# Side-chain substitutions in a minibinder against CysO

The target was the bacterial sulfur carrier protein CysO.

Target sequence: MNVTVSIPTILRPHTGGQKRVSASGDTLGAVISDLEANYSGISERLVDNGKLHRFVNIYVNDEDVRFSGGLDTEIADGDSVTILPAVAGG

Starting minibinder sequence: SPQDLYERRLIAIAEDVIRDAERDPNELMHFIILFFHDALEKYLNANPNAIHKARLQQLHARTAELRDEWERRQAQ

Co-folded model of the target and the binder:
């Protein structure tokens, strides 16, 4: 599954300044692993002890993944992934 | 009001972030401080008449202090 990941400003040093990158995976966790393979150091900014960091929110097609299985959230081809600070949902 | 609720939530989580960063300063918490410093700055710029402006400004300033302290420590 191929997705577009929107990169917040603070993470863009890991992506060479790109605000959107392509990634692949069947789950959000696989997508983050794919990001790590291409952009070293990014996974440790998002994942803590096998779970999303409590101060980081991730949305798949505007749905907060904490309500769809966290890292186990299933990814469909063409999905949009957005990474935000935990309060940005409002 | 929706603005009041949002600002209270932002304050609460920013306080938690700052507390965690003070208790365990590390590279991950430095990144989180930068994340929230940016979020507070953007909110204050977009909302010059914020309901909880003084507290938000205090938290923004505190995240800047923690950022500077970490970076200074790393430069040694």
């Amino acid at each position: 599954m191929n997705v577009t990941v929107s990169i917040p400003t603070i993470l863009r040093p890991h992506t060479g300044g790109q605000k959107r990158v392509s990634a692949s995976g069947d789950t959000l966790g696989a997508v983050i692993s794919d990001l790590e393979a291409n952009y070293s150091g990014i996974s440790e900014r998002l994942v803590d002890n096998g779970k999303l960091h409590r101060f980081v929110n991730i949305y798949v097609n505007d749905e907060d993944v904490r309500f769809s299985g966290g890292l186990d959230t299933e990814i469909a081809d063409g999905d949009s992934v957005t990474i935000l600070p935990a309060v940005a949902g409002g | 009001s929706p603005q009041d609720l949002y600002e209270r939530r932002l304050i609460a989580i920013a306080e938690d972030v700052i507390r965690d960063a003070e208790r365990d300063p590390n590279e991950l918490m430095h990144f989180i401080i930068l994340f929230f410093h940016d979020a507070l700055e953007k909110y204050l710029n977009a909302n010059p008449n914020a309901i909880h402006k003084a507290r938000l400004q205090q938290l923004h300033a505190r995240t800047a202090e923690l950022r500077d302290e970490w970076e200074r420590r790393q430069a040694q």

All structures and binding effects described here were predicted by computation, and none was measured.

## The binder's two contact helices

The first variant combined L10I, D16V and L28Y, and it ranked worse than the starting design. Originally, binder Leu10, Asp16 and Leu28 had rested against target Val87, Phe55 and His53, respectively. The variant could not be placed reliably on CysO, so its contacts were unknown and no single substitution could be blamed.

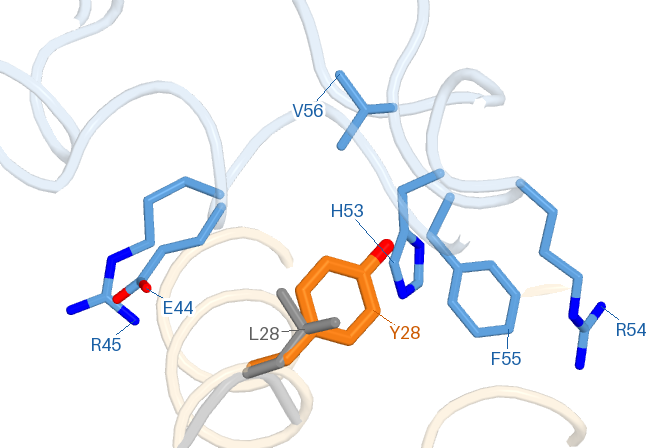
L28Y overlaid on the earlier pose near target Glu44, Arg45 and His53 to Val56, with the old side chain gray, the new one orange and target residues blue. Here and below, any dashes link polar atoms that lie close in one sampled model; a bond that most other predictions lack is treated as absent in the text.

Applied to the starting design, D16N, E27L and F35V decreased predicted affinity. Binder Asp16 had touched target Phe55, Glu27 had paired with target Arg45 despite the nearby negative charge of Glu44, and Phe35 had covered target Pro8, Ile10, Val56, Leu84 and Pro85. No dependable binding mode emerged. Valine may have been too small for that hydrophobic patch, although the lost salt bridge could also have mattered.

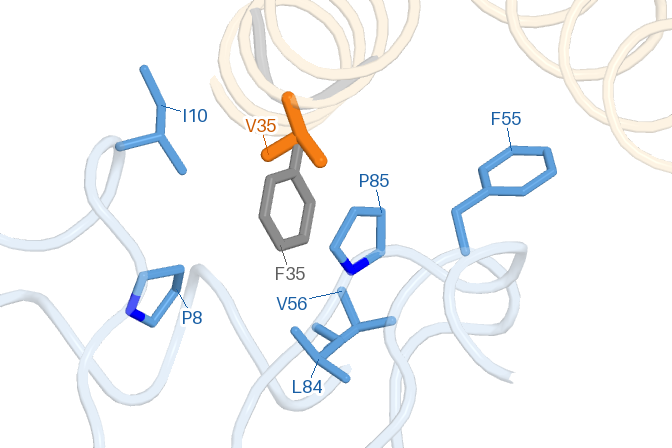
F35V superimposed on the earlier pose among target Pro8, Ile10, Val56, Leu84 and Pro85.

The pair F31S and L34K was predicted to destabilize the complex severely, leaving the starting design as the current lead. Binder Phe31 had lain against target Ile10, Leu11 and Arg45, with binder Leu34 also meeting Ile10. The variant's placement was uncertain, but a small polar group and a charged one were probably poor partners for this largely nonpolar surface.

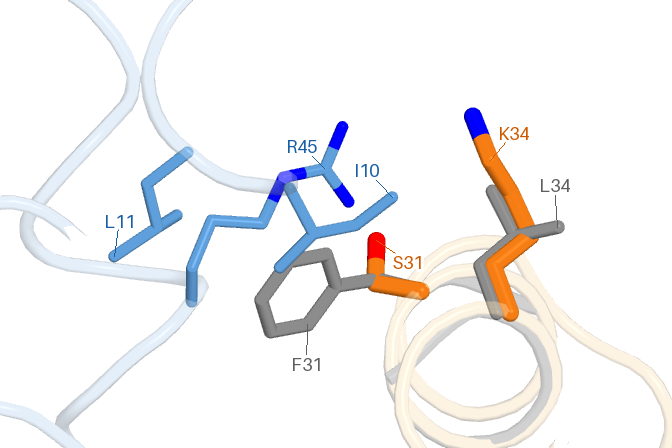
F31S and L34K laid onto the earlier pose beside target Ile10, Leu11 and Arg45.

The single substitution I13T increased predicted affinity, and this variant became the current lead. Like the isoleucine before it, binder Thr13 contacted target Phe55 and Val87. Threonine retains the branched shape of isoleucine while being smaller and more polar, but the unchanged partners did not explain the gain.

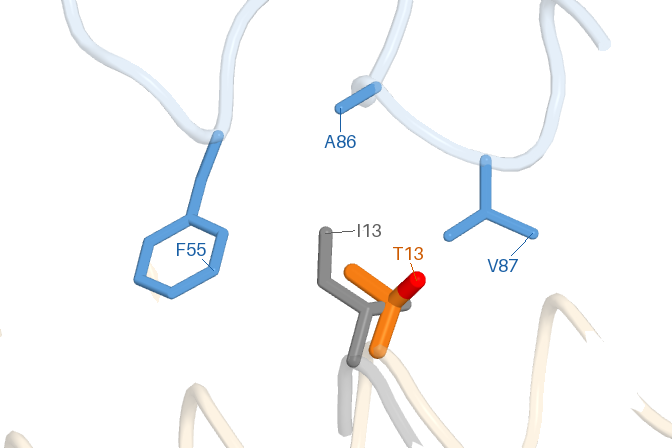
I13T with target Phe55, Ala86 and Val87.

With D16H and V17W added, the design ranked far worse than the current lead. Binder Asp16 and Val17 had both bordered target Phe55, and the variant had no well-defined position on the target. Tryptophan may have crowded a space suited to valine, though its effect could not be separated from removal of the acid.

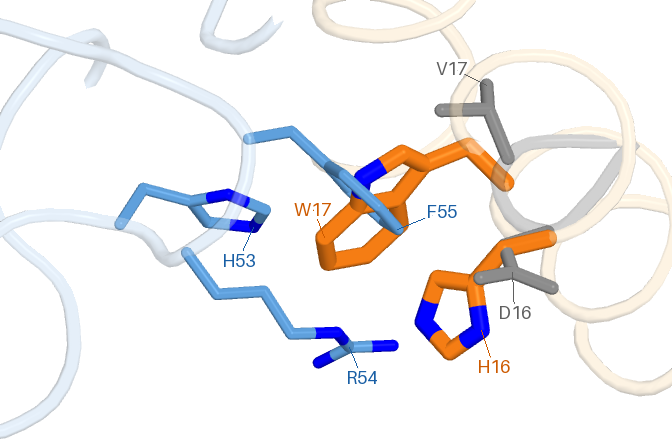
V17W and D16H overlaid on the earlier pose near target His53, Arg54 and Phe55.

## The target's C-terminal tail and Ile10 patch

Together, Y6T, R9T and F31W were computed to be strongly unfavorable. In the current lead, binder Tyr6 lay against Val87 and Ala88 of the target's tail, binder Arg9 grazed target Val87 and Gly90, and binder Phe31 covered the patch around target Ile10. New contacts could not be assigned with confidence. Reduced coverage of the tail and an oversized ring at position 31 were both plausible causes.

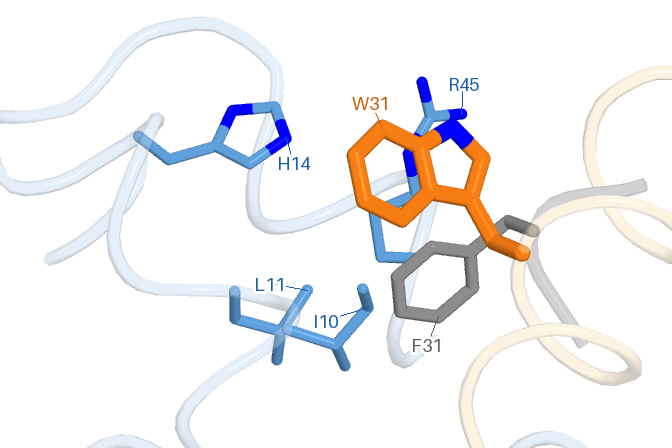
F31W with target Ile10, Leu11, His14 and Arg45.

A variant carrying Y6V, D16Y and F36I showed a large decrease in predicted affinity. Binder Tyr6 had met the target's tail, Asp16 had flanked target Phe55, and Phe36 had spanned target Phe55 and Pro85. The modelled arrangement was unreliable, perhaps because the short, branched replacements at positions 6 and 36 could not reach as far as the rings.

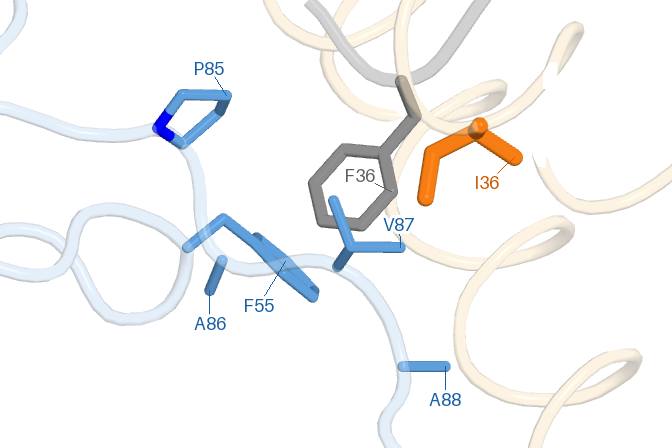
F36I beside target Phe55 and Pro85 to Ala88.

The combination of Y6F, E27R and I32T also ranked far worse. It removed the hydroxyl of binder Tyr6 near the tail, reversed the charge facing target Arg45, and shortened binder Ile32, which had contacted target His53 and Phe55. Repulsion between the arginines was one possible cause, but there was no trustworthy model of the complex to support it.

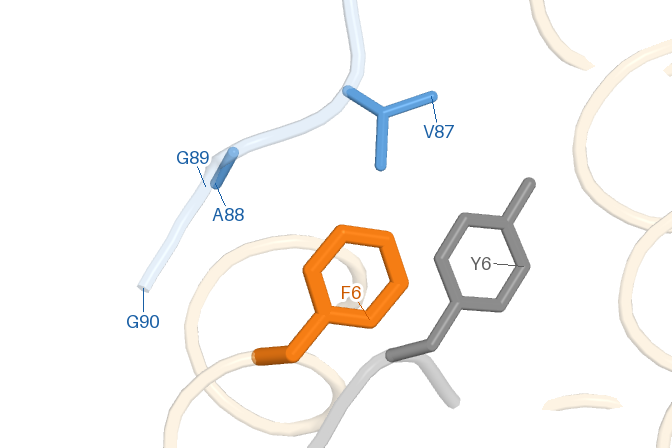
Y6F alongside target Val87, Ala88, Gly89 and Gly90.

On its own, F31M was predicted to destabilize the complex greatly. The contacts of binder Phe31 with target Ile10, Leu11 and Arg45 gave way to an uncertain placement. Because methionine is also nonpolar, this isolated change suggested that hydrophobicity was insufficient here and that the flat, rigid shape of the phenyl ring mattered.

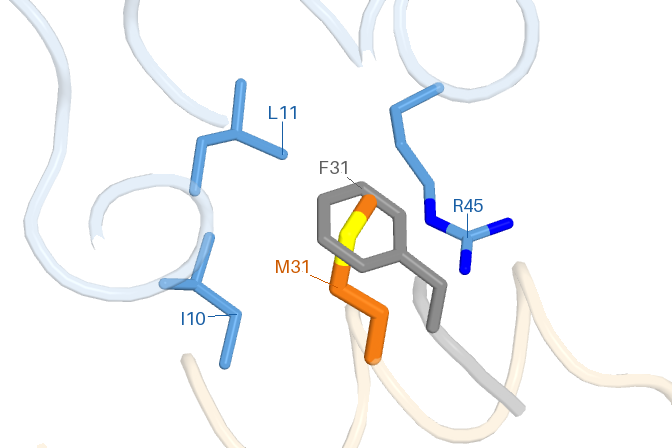
F31M facing target Ile10, Leu11 and Arg45.

The substitution L28N left predicted affinity essentially unchanged and was not retained. Binder Leu28 had leaned on target His53, whereas Asn28 only brushed target Glu44 and Arg45. The leucine contact therefore seemed to contribute little, and this charged edge of the site could apparently accommodate a polar side chain.

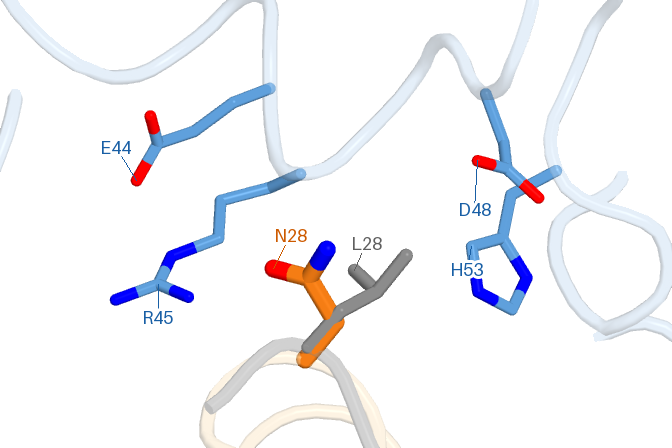
L28N among target Glu44, Arg45, Asp48 and His53.

Introduced alone, Y6R was computed to be highly unfavorable. Binder Tyr6 had covered target Val87 and Ala88, and no convincing bound arrangement was found with arginine. These small nonpolar residues probably suited an aromatic face better than a flexible, charged chain, which may also have contributed to the earlier losses involving Y6T and Y6V, where the ring was likewise removed.

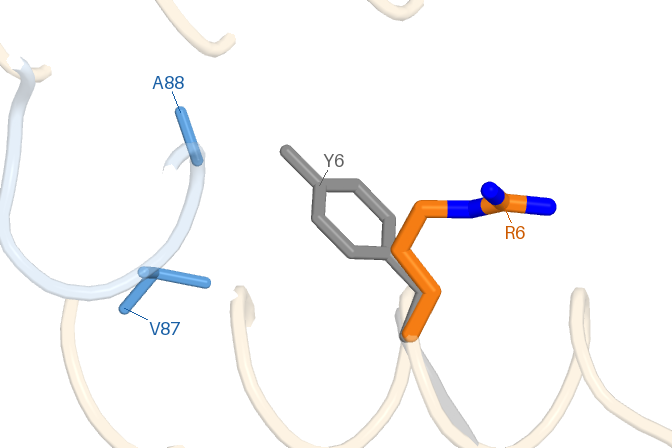
Y6R superimposed on the earlier pose next to target Val87 and Ala88.

## The target's His53–Phe55 loop and its surroundings

Pairing D20Y with I32K sharply decreased predicted affinity. Binder Asp20 had formed a salt bridge with target Arg54, while binder Ile32 sat against target His53 and Phe55. The variant's contacts remained unresolved, but it gave up an ion pair and probably brought a charge into a sheltered position, either of which could have been costly.

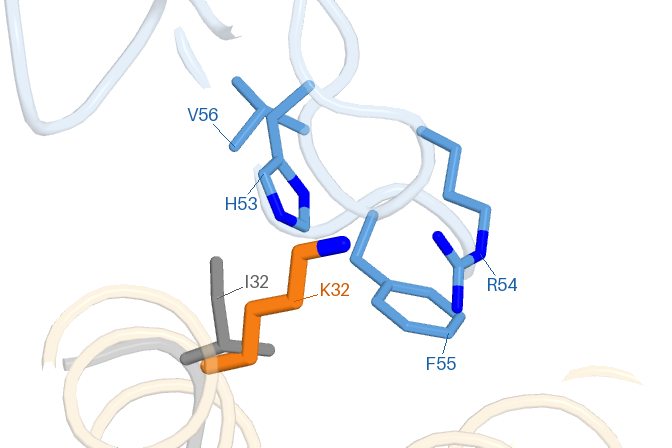
I32K laid onto the earlier pose by target His53, Arg54, Phe55 and Val56.

The variant with L28F and F31H ranked far worse than the current lead. Binder Leu28 had touched target His53 and Phe31 had covered the target's Ile10 patch, but their replacements could not be located reliably. Given the results of L28N and F31M, the smaller, more polar ring at position 31 was the likelier cause.

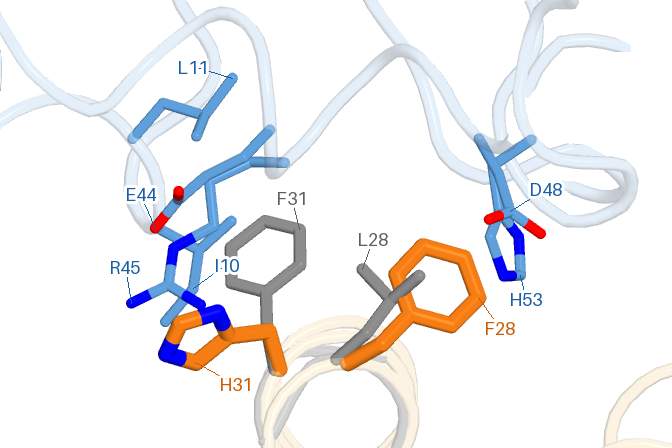
F31H and L28F overlaid on the earlier pose near target Ile10, Leu11, Arg45 and His53.

The substitutions D20E and L28Y were predicted to stabilize the complex, and both joined Thr13 in the current lead. Binder Glu20 kept the salt bridge with target Arg54 and, being longer, also reached target Phe55. Binder Tyr28 preserved the contact with target His53, lay along target Arg45 and hydrogen-bonded to its backbone. Elsewhere, binder Phe36 gained target Ala86, while binder Leu10, Thr13 and Ile32 lost contact with target Val87, Phe55 and His53, respectively. The additions presumably outweighed these losses, although neither substitution was tested alone and L28Y had also appeared in the unfavorable first variant.

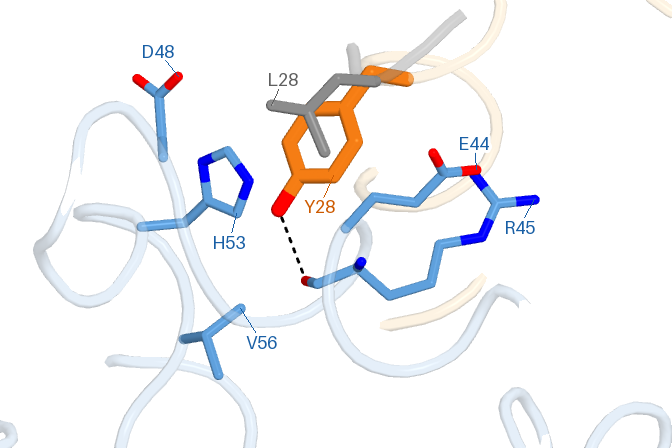
L28Y with target Glu44, Arg45, Asp48, His53 and Val56.

On this background, D16F, E20Q and F36Y were computed to be very unfavorable. Binder Asp16 and Glu20 had adjoined target Phe55, with Glu20 also pairing with target Arg54, and binder Phe36 had met target Pro85 and Ala86. The binding geometry became uncertain. Removing both acids near Arg54 may have left that positive charge without a partner.

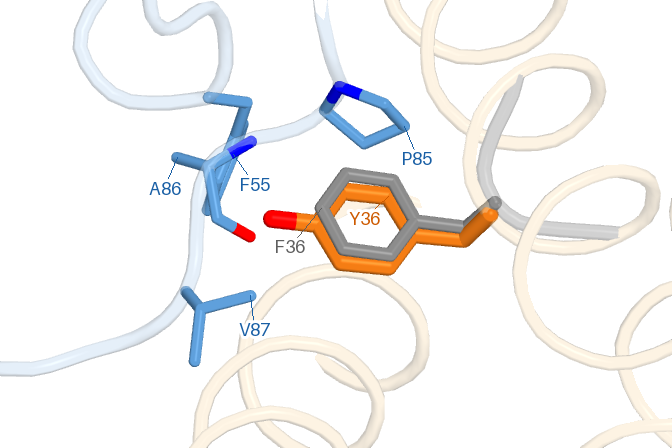
F36Y superimposed on the earlier pose beside target Phe55, Pro85, Ala86 and Val87.

Combining the reversion Y28L with I32F and F36Y increased predicted affinity, and all three were kept. Binder Leu28 still touched target Arg45 but gave up the backbone hydrogen bond and the contact with target His53. Binder Phe32 reached target His53, Phe55 and Val56, where isoleucine had met only Phe55. Binder Tyr36 lay against target Phe55 and Pro85 and hydrogen-bonded to the backbones of target Phe55 and Ala86, while binder Thr13 regained Phe55. Fuller packing and a well-placed hydroxyl plausibly produced the gain together, suggesting that F36Y was not by itself responsible for the preceding loss.

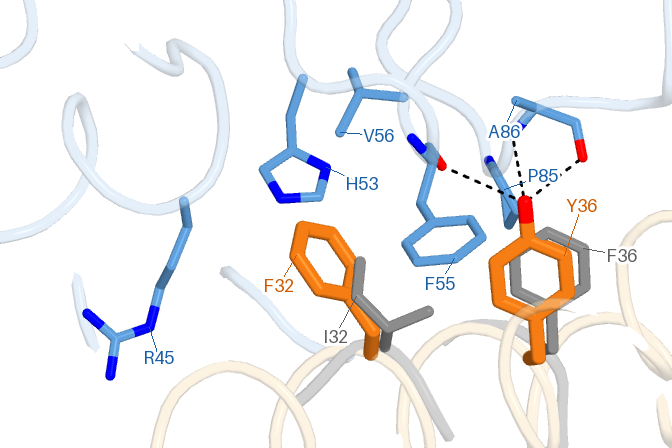
F36Y and I32F among target Arg45, His53, Phe55, Val56, Pro85 and Ala86.

## The interface as a whole

This last variant was the best overall and ranked far better than the start, with a confidently predicted interface. It carried I13T, D20E, I32F and F36Y.

Final sequence: SPQDLYERRLIATAEDVIREAERDPNELMHFFILFYHDALEKYLNANPNAIHKARLQQLHARTAELRDEWERRQAQ

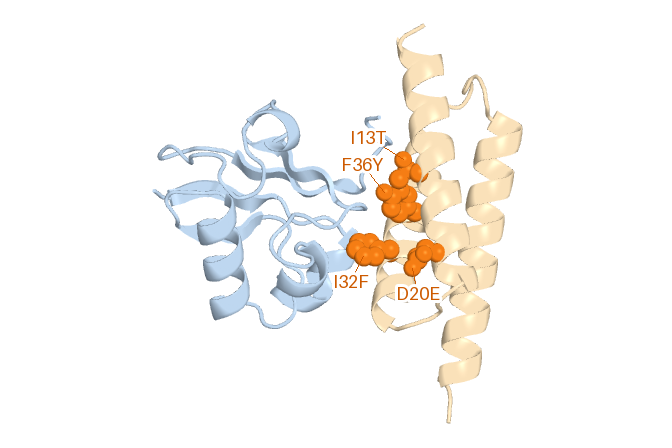
The whole final complex, with the target pale blue, the binder pale orange and side chains that differ from the start as orange spheres.

The predictions favored an aromatic core on the binder's second helix. Phe31 covered target Ile10, Leu11 and Arg45, supported by Leu34 on target Ile10, and Phe35 covered target Pro8, Ile10, Leu84 and Pro85. Binder Phe32 and Tyr36 gathered around target Phe55, with the tyrosine adding hydrogen bonds to the target's backbone.

On the first helix, they favored Tyr6 against the target's tail and compact side chains, Thr13 and Val17, beside target Phe55. In the final model, binder Arg9 and Thr13 also hydrogen-bonded to the backbone of target Ala88. Acids complemented the target's arginines: binder Glu27 paired with Arg45, and binder Asp16, rather than Glu20, ultimately paired with Arg54. Binder position 28 was more permissive, accepting leucine, asparagine or, alongside Glu20, tyrosine.

The clearest changes to avoid were methionine at binder position 31 and arginine at position 6, each strongly unfavorable alone, and every other variant altering either position also ranked far worse. More tentatively, because the evidence came from combined substitutions, the predictions disfavored shrinking the rings at positions 35 and 36, placing polar or charged residues at 32 and 34, and removing the acids that faced the target's arginines.